Student: The target is a ricin B lectin domain-containing protein from Basidiomycota: MFSKLAIFALLAGLVAAADCEPTTTSPPPTTSTTPPPPPSGVALHPNTASTKCLDVQGAVFANGTPVQVYDCNGTGAQKWVINRGNGQVKVAGTNFCLDAGSSPADGTKMKIWQCYDGLAAQQWYWTGDNRIALTNQGFCLDNTGGSTSNGNPVQIWSCGTGNNNQVWTAVTPKRRAVRYSSSEE

The starting minibinder is: QTAAERKELRKMFEAVVKALREGDPAAEEKAKKLLRRMKKLGVSTSDKMFQDAESALGQAKMQKSQ

Backbone model:
């Protein structure tokens, strides 16, 4: 059982074949020692205002921090984990959730709060027509007055057919490849 | 356990979180009561609601020590 030695001497072919098929469609080289990737998530634009984002005020990740509309800046304060259907809307990379409070009503201002499974204030339904409804309560995430001014509070309001203040456009963050040499700076 | 018992536990959990939002000093006692009730009903310590109740108790204790 020593044919290993002869085959091992010609191993260059076998090892090369095994080395030739890393999942080669993965673009980043595996030898990178880069820092961990930033938290993923989507930006949420009020209606069609693609320069404005749903935003955690001041990037302060704490219970009660207001949620607002602000200029998109690519920070973690503007990255949300949201899935179609019923679920939480979570600030990516944190344990803070979009929260409507214990007594939701028209005009209730939005905040973040520590995520708790099954908490009614944190159960949202992301509809096919891009509304974010407080599950089974008849309220939708609403950009107050439709303003796109920085710091405009986000609220809940009774869901209304055709109310564009309740439409949110989700944009998957573009992967920031290490392309500082791209000359379109 | 039963549907009625699960509804009771959820109602108690909602009350704990309401107390936390309001800075109610009873939040810690309410969280402790909830955990005792869950244990009595045989709720597993791996159940997410049990873990969330423990987290809420921790939050209540932090609010008191502030």
């Amino acid at each position: 059982m020593f044919s290993k030695l002869a085959i091992f001497a010609l191993l260059a072919g076998l090892v090369a074949a095994a080395d030739c098929e890393p999942t080669t469609t993965s673009p980043p080289p595996t030898t990178s020692t880069t820092p961990p990737p930033p938290p993923s998530g989507v930006a949420l634009h009020p209606n069609t205002a693609s320069t404005k984002c749903l935003d955690v005020q001041g990037a302060v990740f704490a219970n009660g921090t207001p949620v607002q509309v602000y200029d998109c800046n690519g920070t973690g304060a503007q990255k949300w984990v949201i899935n179609r259907g019923n679920g939480q809307v979570k600030v990516a990379g944190t344990n803070f959730c979009l929260d409507a409070g214990s007594s939701p009503a028209d005009g209730t201002k939005m905040k973040i709060w520590q995520c708790y499974d099954g908490l009614a204030a944190q159960q949202w339904y992301w509809t096919g027509d891009n509304r974010i409804a407080l599950t089974n309560q008849g309220f939708c995430l609403d950009n107050t007055g439709g303003s796109t001014s920085n710091g405009n509070p986000v609220q809940i309001w009774s869901c209304g057919t055709g109310n564009n203040n309740q439409v949110w456009t989700a944009v998957t963050p573009k992967r920031r490849a290490v392309r500082y040499s791209s000359s379109e700076e | 356990q039963t549907a009625a018992e699960r509804k009771e536990l959820r109602k108690m959990f909602e009350a704990v979180v309401k107390a936390l939002r309001e800075g109610d000093p009873a939040a810690e006692e309410k969280a402790k009561k909830l955990l005792r009730r869950m244990k009595k009903l045989g709720v597993s310590t791996s159940d997410k609601m049990f873990q969330d109740a423990e987290s809420a108790l921790g939050q209540a204790k932090m609010q008191k020590s502030q």

Tutor: All the structures and binding effects we discuss are computed predictions, not measurements.

Student: The first swaps are E14D and D52E. Binder Glu14 touches target Leu119 and hydrogen-bonds to the Ala120 backbone; binder Asp52 touches target Tyr116 and hydrogen-bonds to the Asp117 backbone. Does this variant bind more tightly than our baseline, the starting design?

Tutor: No, it is predicted to bind less tightly, with no reliable placement on the target. Both swaps preserve charge, so side-chain length may matter.

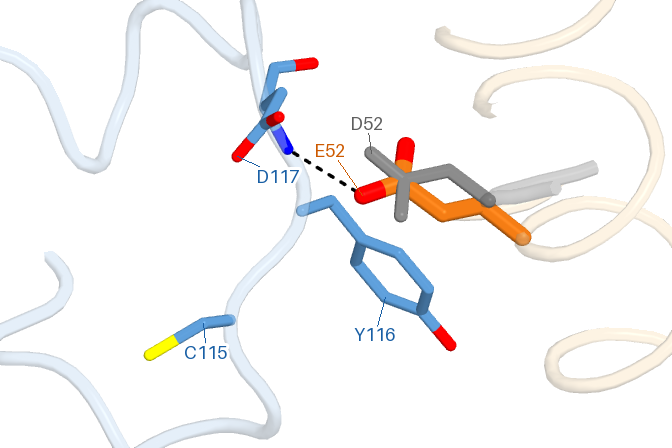
D52E near target Tyr116 and Asp117, with the old side chain gray, the new one orange and target residues blue. Only one of the repeated predictions is pictured each time, with dashes for its possible hydrogen bonds; the text follows the consensus of the predictions, so the two can differ.

Student: Binder Phe13 rests on target Tyr116 and Leu119. Binder Arg21 forms a salt bridge with target Asp99, hydrogen-bonds to Ser102 and touches Gly101 and Trp113. What are F13L and R21K likely to do to binding?

Tutor: Likely diminish it greatly, leaving the binding position uncertain. Leucine lacks the aromatic ring and lysine lacks arginine's flat guanidinium group, so preserving hydrophobicity and charge seems insufficient.

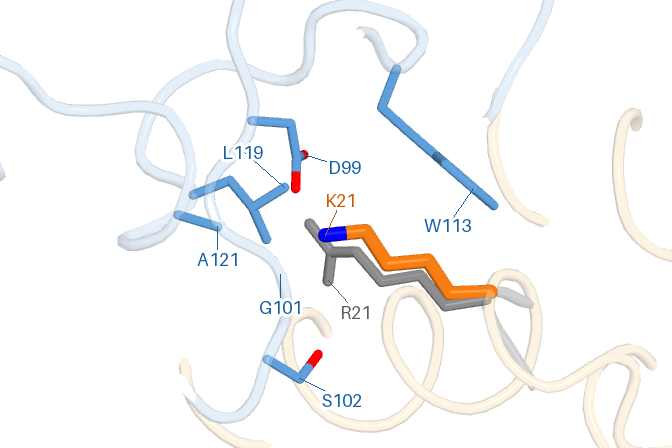
R21K overlaid on the baseline pose, near target Asp99, Ser102 and Trp113.

Student: Binder Asp52 and Ala56, in helix 3, both touch target Tyr116. How does D52E with A56M look for binding?

Tutor: Poor; predicted binding deteriorates. No dependable arrangement emerges, so contacts cannot tell us why.

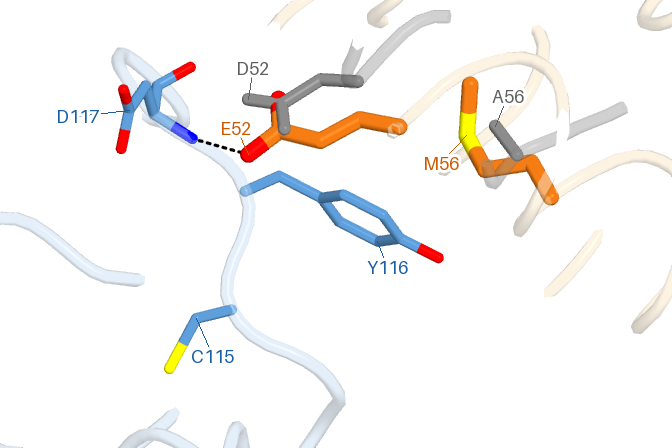
D52E and A56M beside target Cys115, Tyr116 and Asp117.

Student: Binder Val17 sits against target Tyr116 and Leu119, while binder Ser55 hydrogen-bonds to target Gln114. What's the binding outcome of V17T with S55I?

Tutor: A large predicted reduction, without a clear docking position. Threonine puts a hydroxyl into a hydrophobic contact, and isoleucine removes one from a polar contact. Either could be costly.

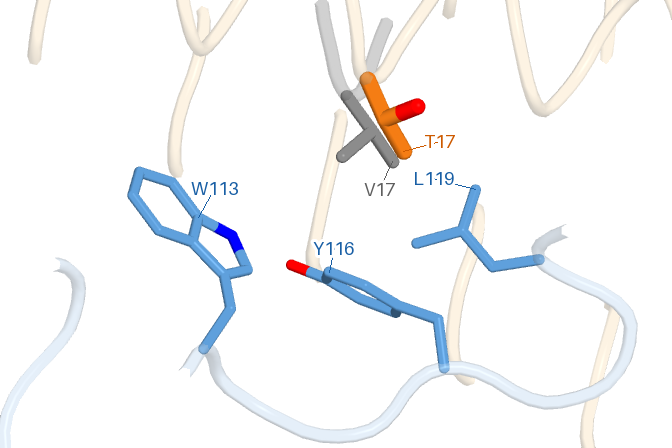
V17T near target Trp113, Tyr116 and Leu119.

Student: Binder Leu20 grazes target Trp113 and Tyr116, and binder Ala56 lies against that tyrosine. Do L20I and A56K leave binding unchanged?

Tutor: No, computed binding goes down sharply, and the geometry is uncertain. Lysine may bury a charge, or isoleucine's branching near the backbone may fit poorly.

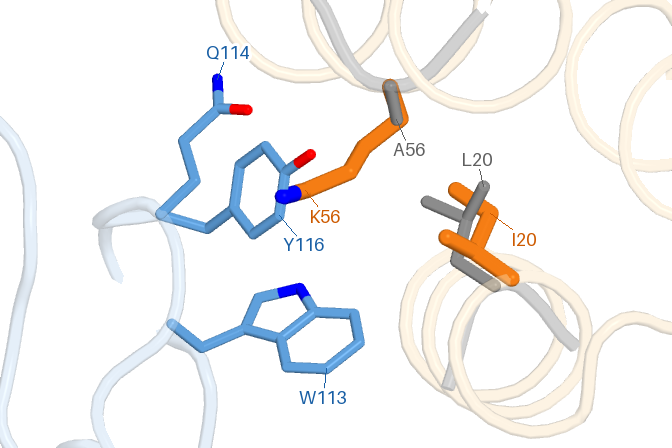
A56K and L20I overlaid on the baseline pose, near target Trp113 and Tyr116.

Student: Next come L20W and R21N, where binder Leu20 skims target Trp113 and binder Arg21 pairs with target Asp99. Do they strengthen or weaken the complex?

Tutor: They are predicted to weaken it greatly, with no trustworthy pose. Asparagine is short and cannot keep the salt bridge, while tryptophan may crowd the target's rings.

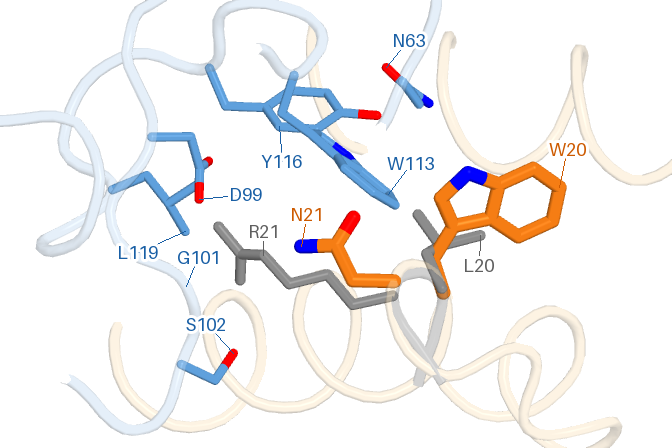
R21N and L20W overlaid on the baseline pose, near target Asp99, Trp113 and Tyr116.

Student: R21Y and A56M replace binder Arg21, the partner of target Asp99, and binder Ala56, against target Tyr116. Does this variant bind more tightly than the baseline?

Tutor: Yes, far more tightly in the prediction, and it becomes the baseline. Binder Tyr21 hydrogen-bonds to target Asp99 and also nestles against Gly101, Ser102, Lys111 and Trp113. Binder Met56 touches target Tyr116. Binder Arg10 gains a hydrogen bond to the target's Asp117 backbone, while binder Glu14 and Asp52 lose their backbone bonds and Phe13 leaves target Leu119.

Tyrosine plausibly suits this site by combining a broad ring with a polar tip. A56M also appears in an earlier losing variant, which points toward Tyr21, but neither swap is isolated.

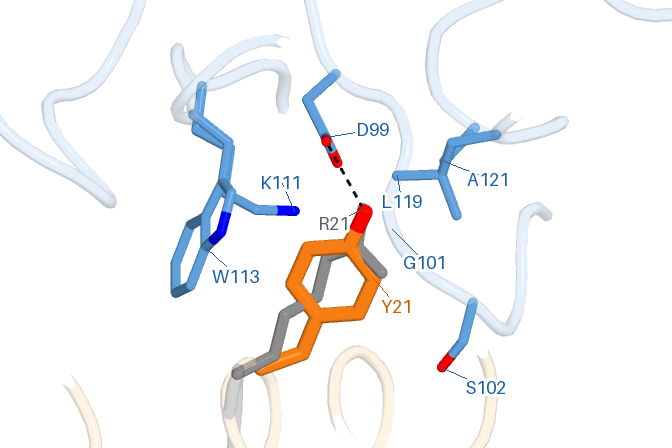
R21Y among target Asp99, Gly101, Ser102, Lys111 and Trp113.

Student: Binder Glu14 now only brushes target Gly118 and Leu119, and binder Asp52 still touches target Tyr116. What are E14M and D52L likely to do to binding?

Tutor: Likely diminish it severely, with no convincing placement. Both replace acids with hydrophobic side chains, which may suit the polar backbone of this target loop poorly.

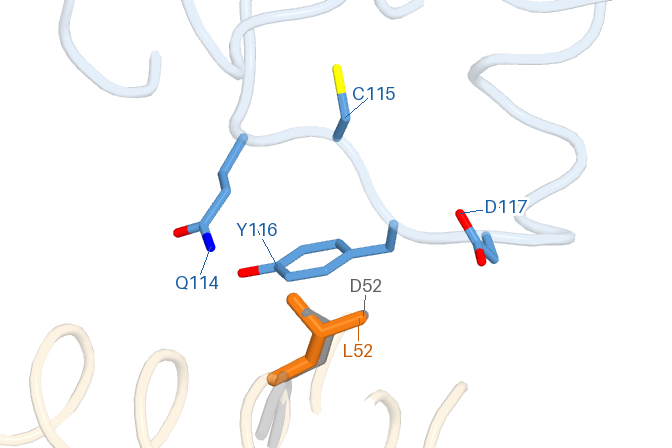
D52L overlaid on the baseline pose, near target Tyr116 and Asp117.

Student: Binder Ala26, in helix 2, has no consistent target contact, while binder Asp52 leans on target Tyr116. How do A26K and D52E look for binding?

Tutor: Promising: predicted binding improves, and both join the baseline. Binder Lys26 makes no lasting contact either. Binder Glu52 keeps target Tyr116 and hydrogen-bonds to the Asp117 backbone, despite the nearby negative charge. Extra reach may restore that bond, but D52E is also in two losing variants, so any benefit seems to depend on its surroundings. Lys26 could contribute indirectly.

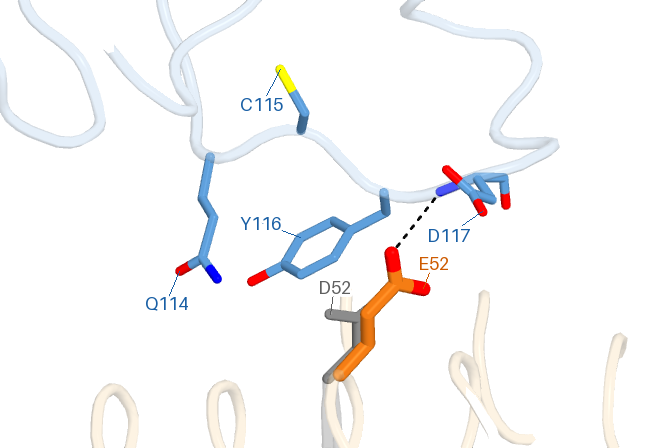
D52E near target Gln114, Tyr116 and Asp117.

Student: Binder Glu14 lightly touches target Gly118 and Leu119, and binder Gln59 hydrogen-bonds to target Asn63, Gln114 and Tyr116. What's the binding outcome of E14D with Q59F?

Tutor: A predicted improvement, so both carry forward. Binder Phe59 lies against target Asn63 and Trp113, binder Asp14 just grazes target Leu119, and binder Arg10 adds contact with target Gly118. Aromatic packing may outweigh the lost hydrogen bonds, though the two swaps' effects cannot be separated.

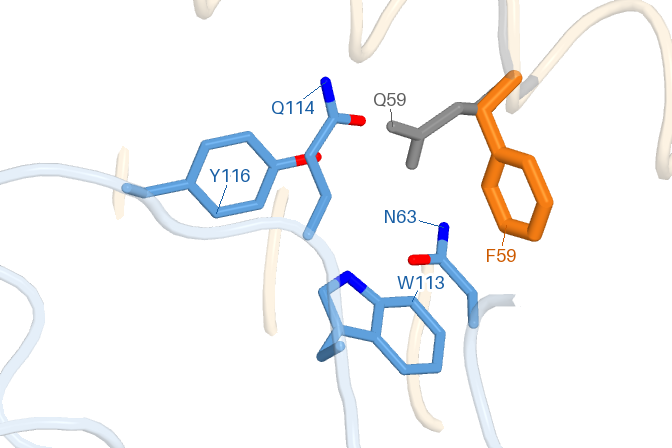
Q59F near target Asn63, Trp113, Gln114 and Tyr116.

Student: Binder Arg10 holds the target's Asp117 backbone and touches Gly118; binder Lys18 rests on target Ser102. Do R10K and K18R leave binding unchanged?

Tutor: No, modelled binding falls steeply. Binder Lys10 and Arg18 merely brush target Gly118 and Ser102, respectively. Binder Lys48 touches target Asp117 but loses its salt bridge there, and binder Val17 and Leu20 lose target Tyr116 and Trp113, respectively. Lysine may be too short for the backbone bond, loosening the wider interface.

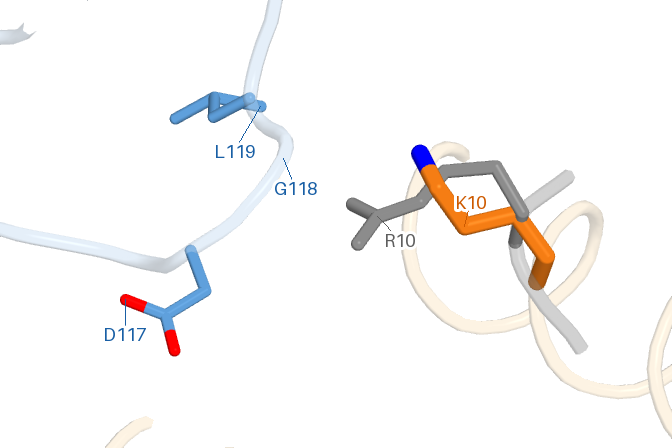
R10K beside target Asp117, Gly118 and Leu119.

Student: With binder Arg10 bonded to target Asp117 and binder Leu20 against target Trp113, do R10W and L20Y strengthen or weaken the complex?

Tutor: They are expected to weaken it greatly, and the binder's position becomes unclear. The bulky rings may not fit, and tryptophan is unlikely to reproduce arginine's hydrogen bond.

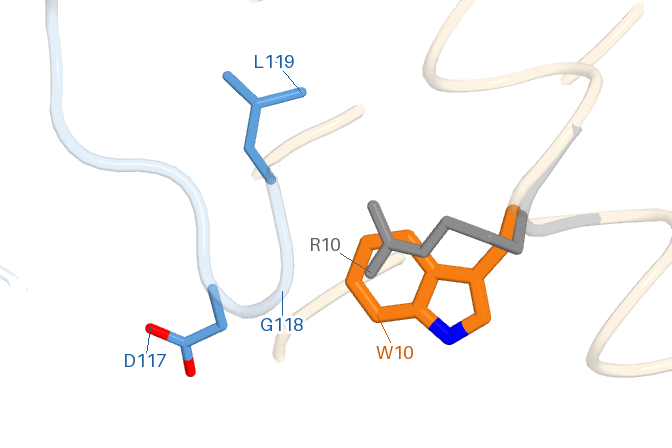
R10W overlaid on the baseline pose, near target Asp117 and Gly118.

Student: Binder Arg10 and Glu52 both hydrogen-bond to the target's Asp117 backbone. Does the variant with R10K and E52R bind more tightly than the baseline?

Tutor: No, far less tightly by prediction, with no reliable arrangement. A positive charge near target Asp117 might seem attractive, but these swaps put both backbone bonds at risk.

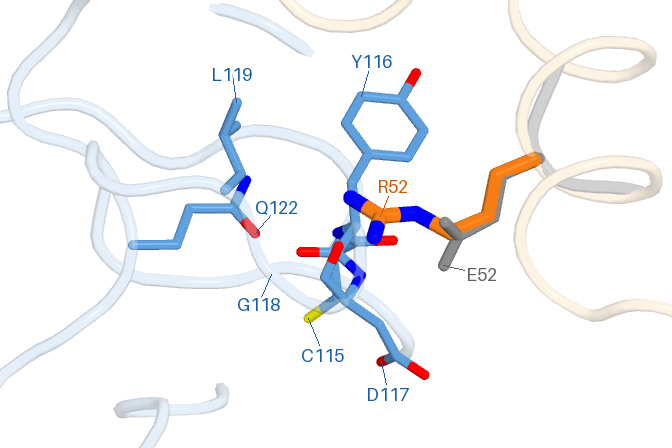
E52R overlaid on the baseline pose, near target Tyr116, Asp117 and Gly118.

Student: Binder Phe13 contacts target Tyr116, and binder Phe59 contacts target Asn63 and Trp113. What are F13H and F59Y likely to do to binding?

Tutor: Likely diminish it a great deal. The binder docks differently, with its His13 making no stable contact. Its Tyr59 hydrogen-bonds to target Asp99 and Lys111 and touches Gly101, Ser102, Trp113, Tyr116 and Leu119, much of the site binder Tyr21 fills in the baseline. Polar histidine may undermine the original packing, or the new tyrosine may compete for that site.

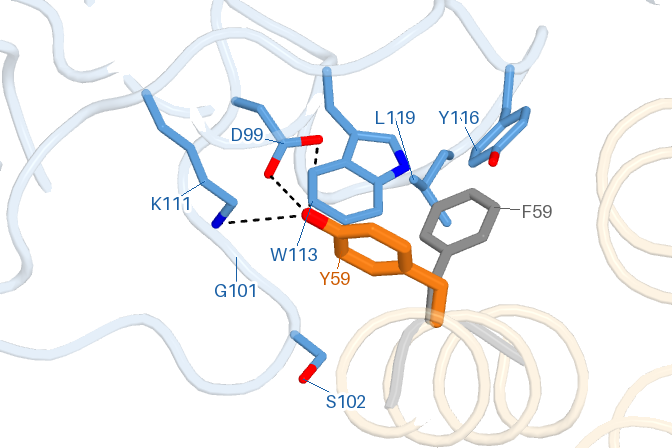
F59Y with the old binder overlaid on the new pose, near target Asp99, Lys111 and Trp113.

Student: How do R10K and F59V look for binding, given binder Arg10's bond to target Asp117 and binder Phe59's contact with target Asn63 and Trp113?

Tutor: Poor; computed binding deteriorates. Binder Lys10 only skims target Gly118, and binder Val59 hardly reaches target Asn63, Gln114 and Tyr116. Binder Ser55 gains a hydrogen bond to target Tyr116, but the binder's Val17, Leu20 and Lys48 suffer the same losses as with R10K and K18R. That repetition implicates R10K, though valine also seems too small to reach target Trp113.

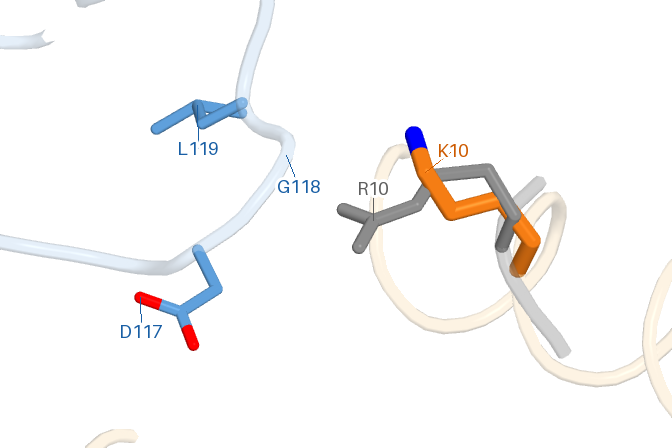
R10K near target Asp117, Gly118 and Leu119.

Student: Binder Arg10 bonds to the backbone of target Asp117, and binder Lys48 forms a salt bridge with its side chain. What's the binding outcome of R10H with K48N?

Tutor: A large predicted reduction. Binder His10 has no persistent contact, binder Asn48 hydrogen-bonds to target Asp117, and binder Val17 loses target Tyr116. The shorter side chains probably lack the reach and charge to hold this loop.

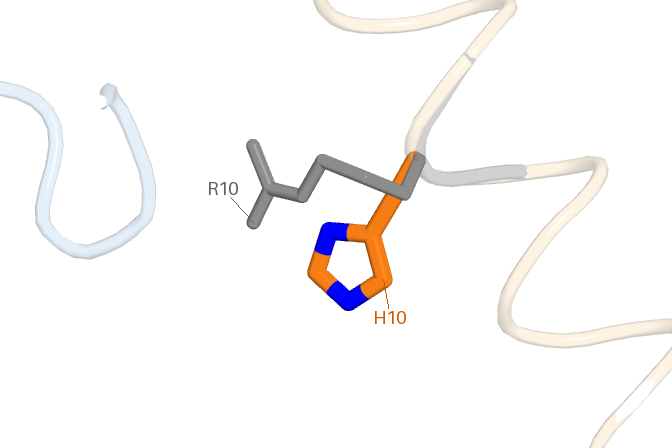
R10H with the old binder overlaid on the new pose, and no target residue close enough to draw.

Student: Which design is best overall?

Tutor: The one carrying E14D, R21Y, A26K, D52E, A56M and Q59F, predicted to bind far better than the start, with a confidently modelled interface: QTAAERKELRKMFDAVVKALYEGDPKAEEKAKKLLRRMKKLGVSTSDKMFQEAESMLGFAKMQKSQ

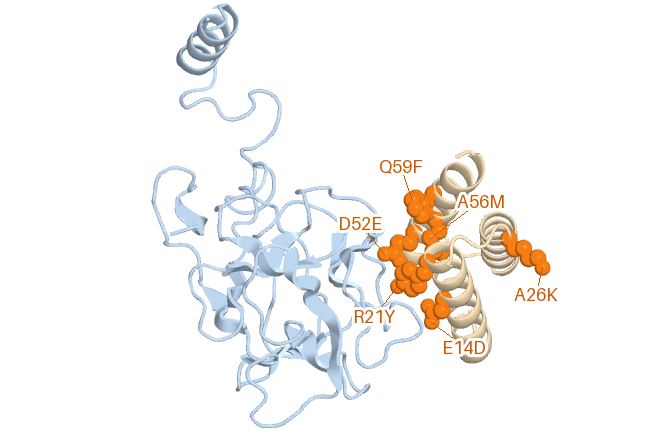
The final complex, with the target pale blue, the binder pale orange and side chains that differ from the start as orange spheres.

Student: What does this target want from a binder?

Tutor: The predictions favor hydrophobic cover for two target rings: binder Leu20, Tyr21 and Phe59 on target Trp113, and binder Phe13, Val17 and Met56 on target Tyr116. Around these they favor well-placed polar groups, with the hydroxyls of binder Tyr21 and Ser55 meeting target Asp99 and Gln114, respectively. At target Asp117, the binder's long Arg10 and Glu52 reach the backbone while its Lys48 pairs with the charge.

They disfavor shortening binder positions 10 and 48, adding polarity at 13, 17 or 56, and placing large rings at 20. Those warnings are inferred from paired swaps, and a swap that appears in a losing variant can still belong in a better design once its partners change.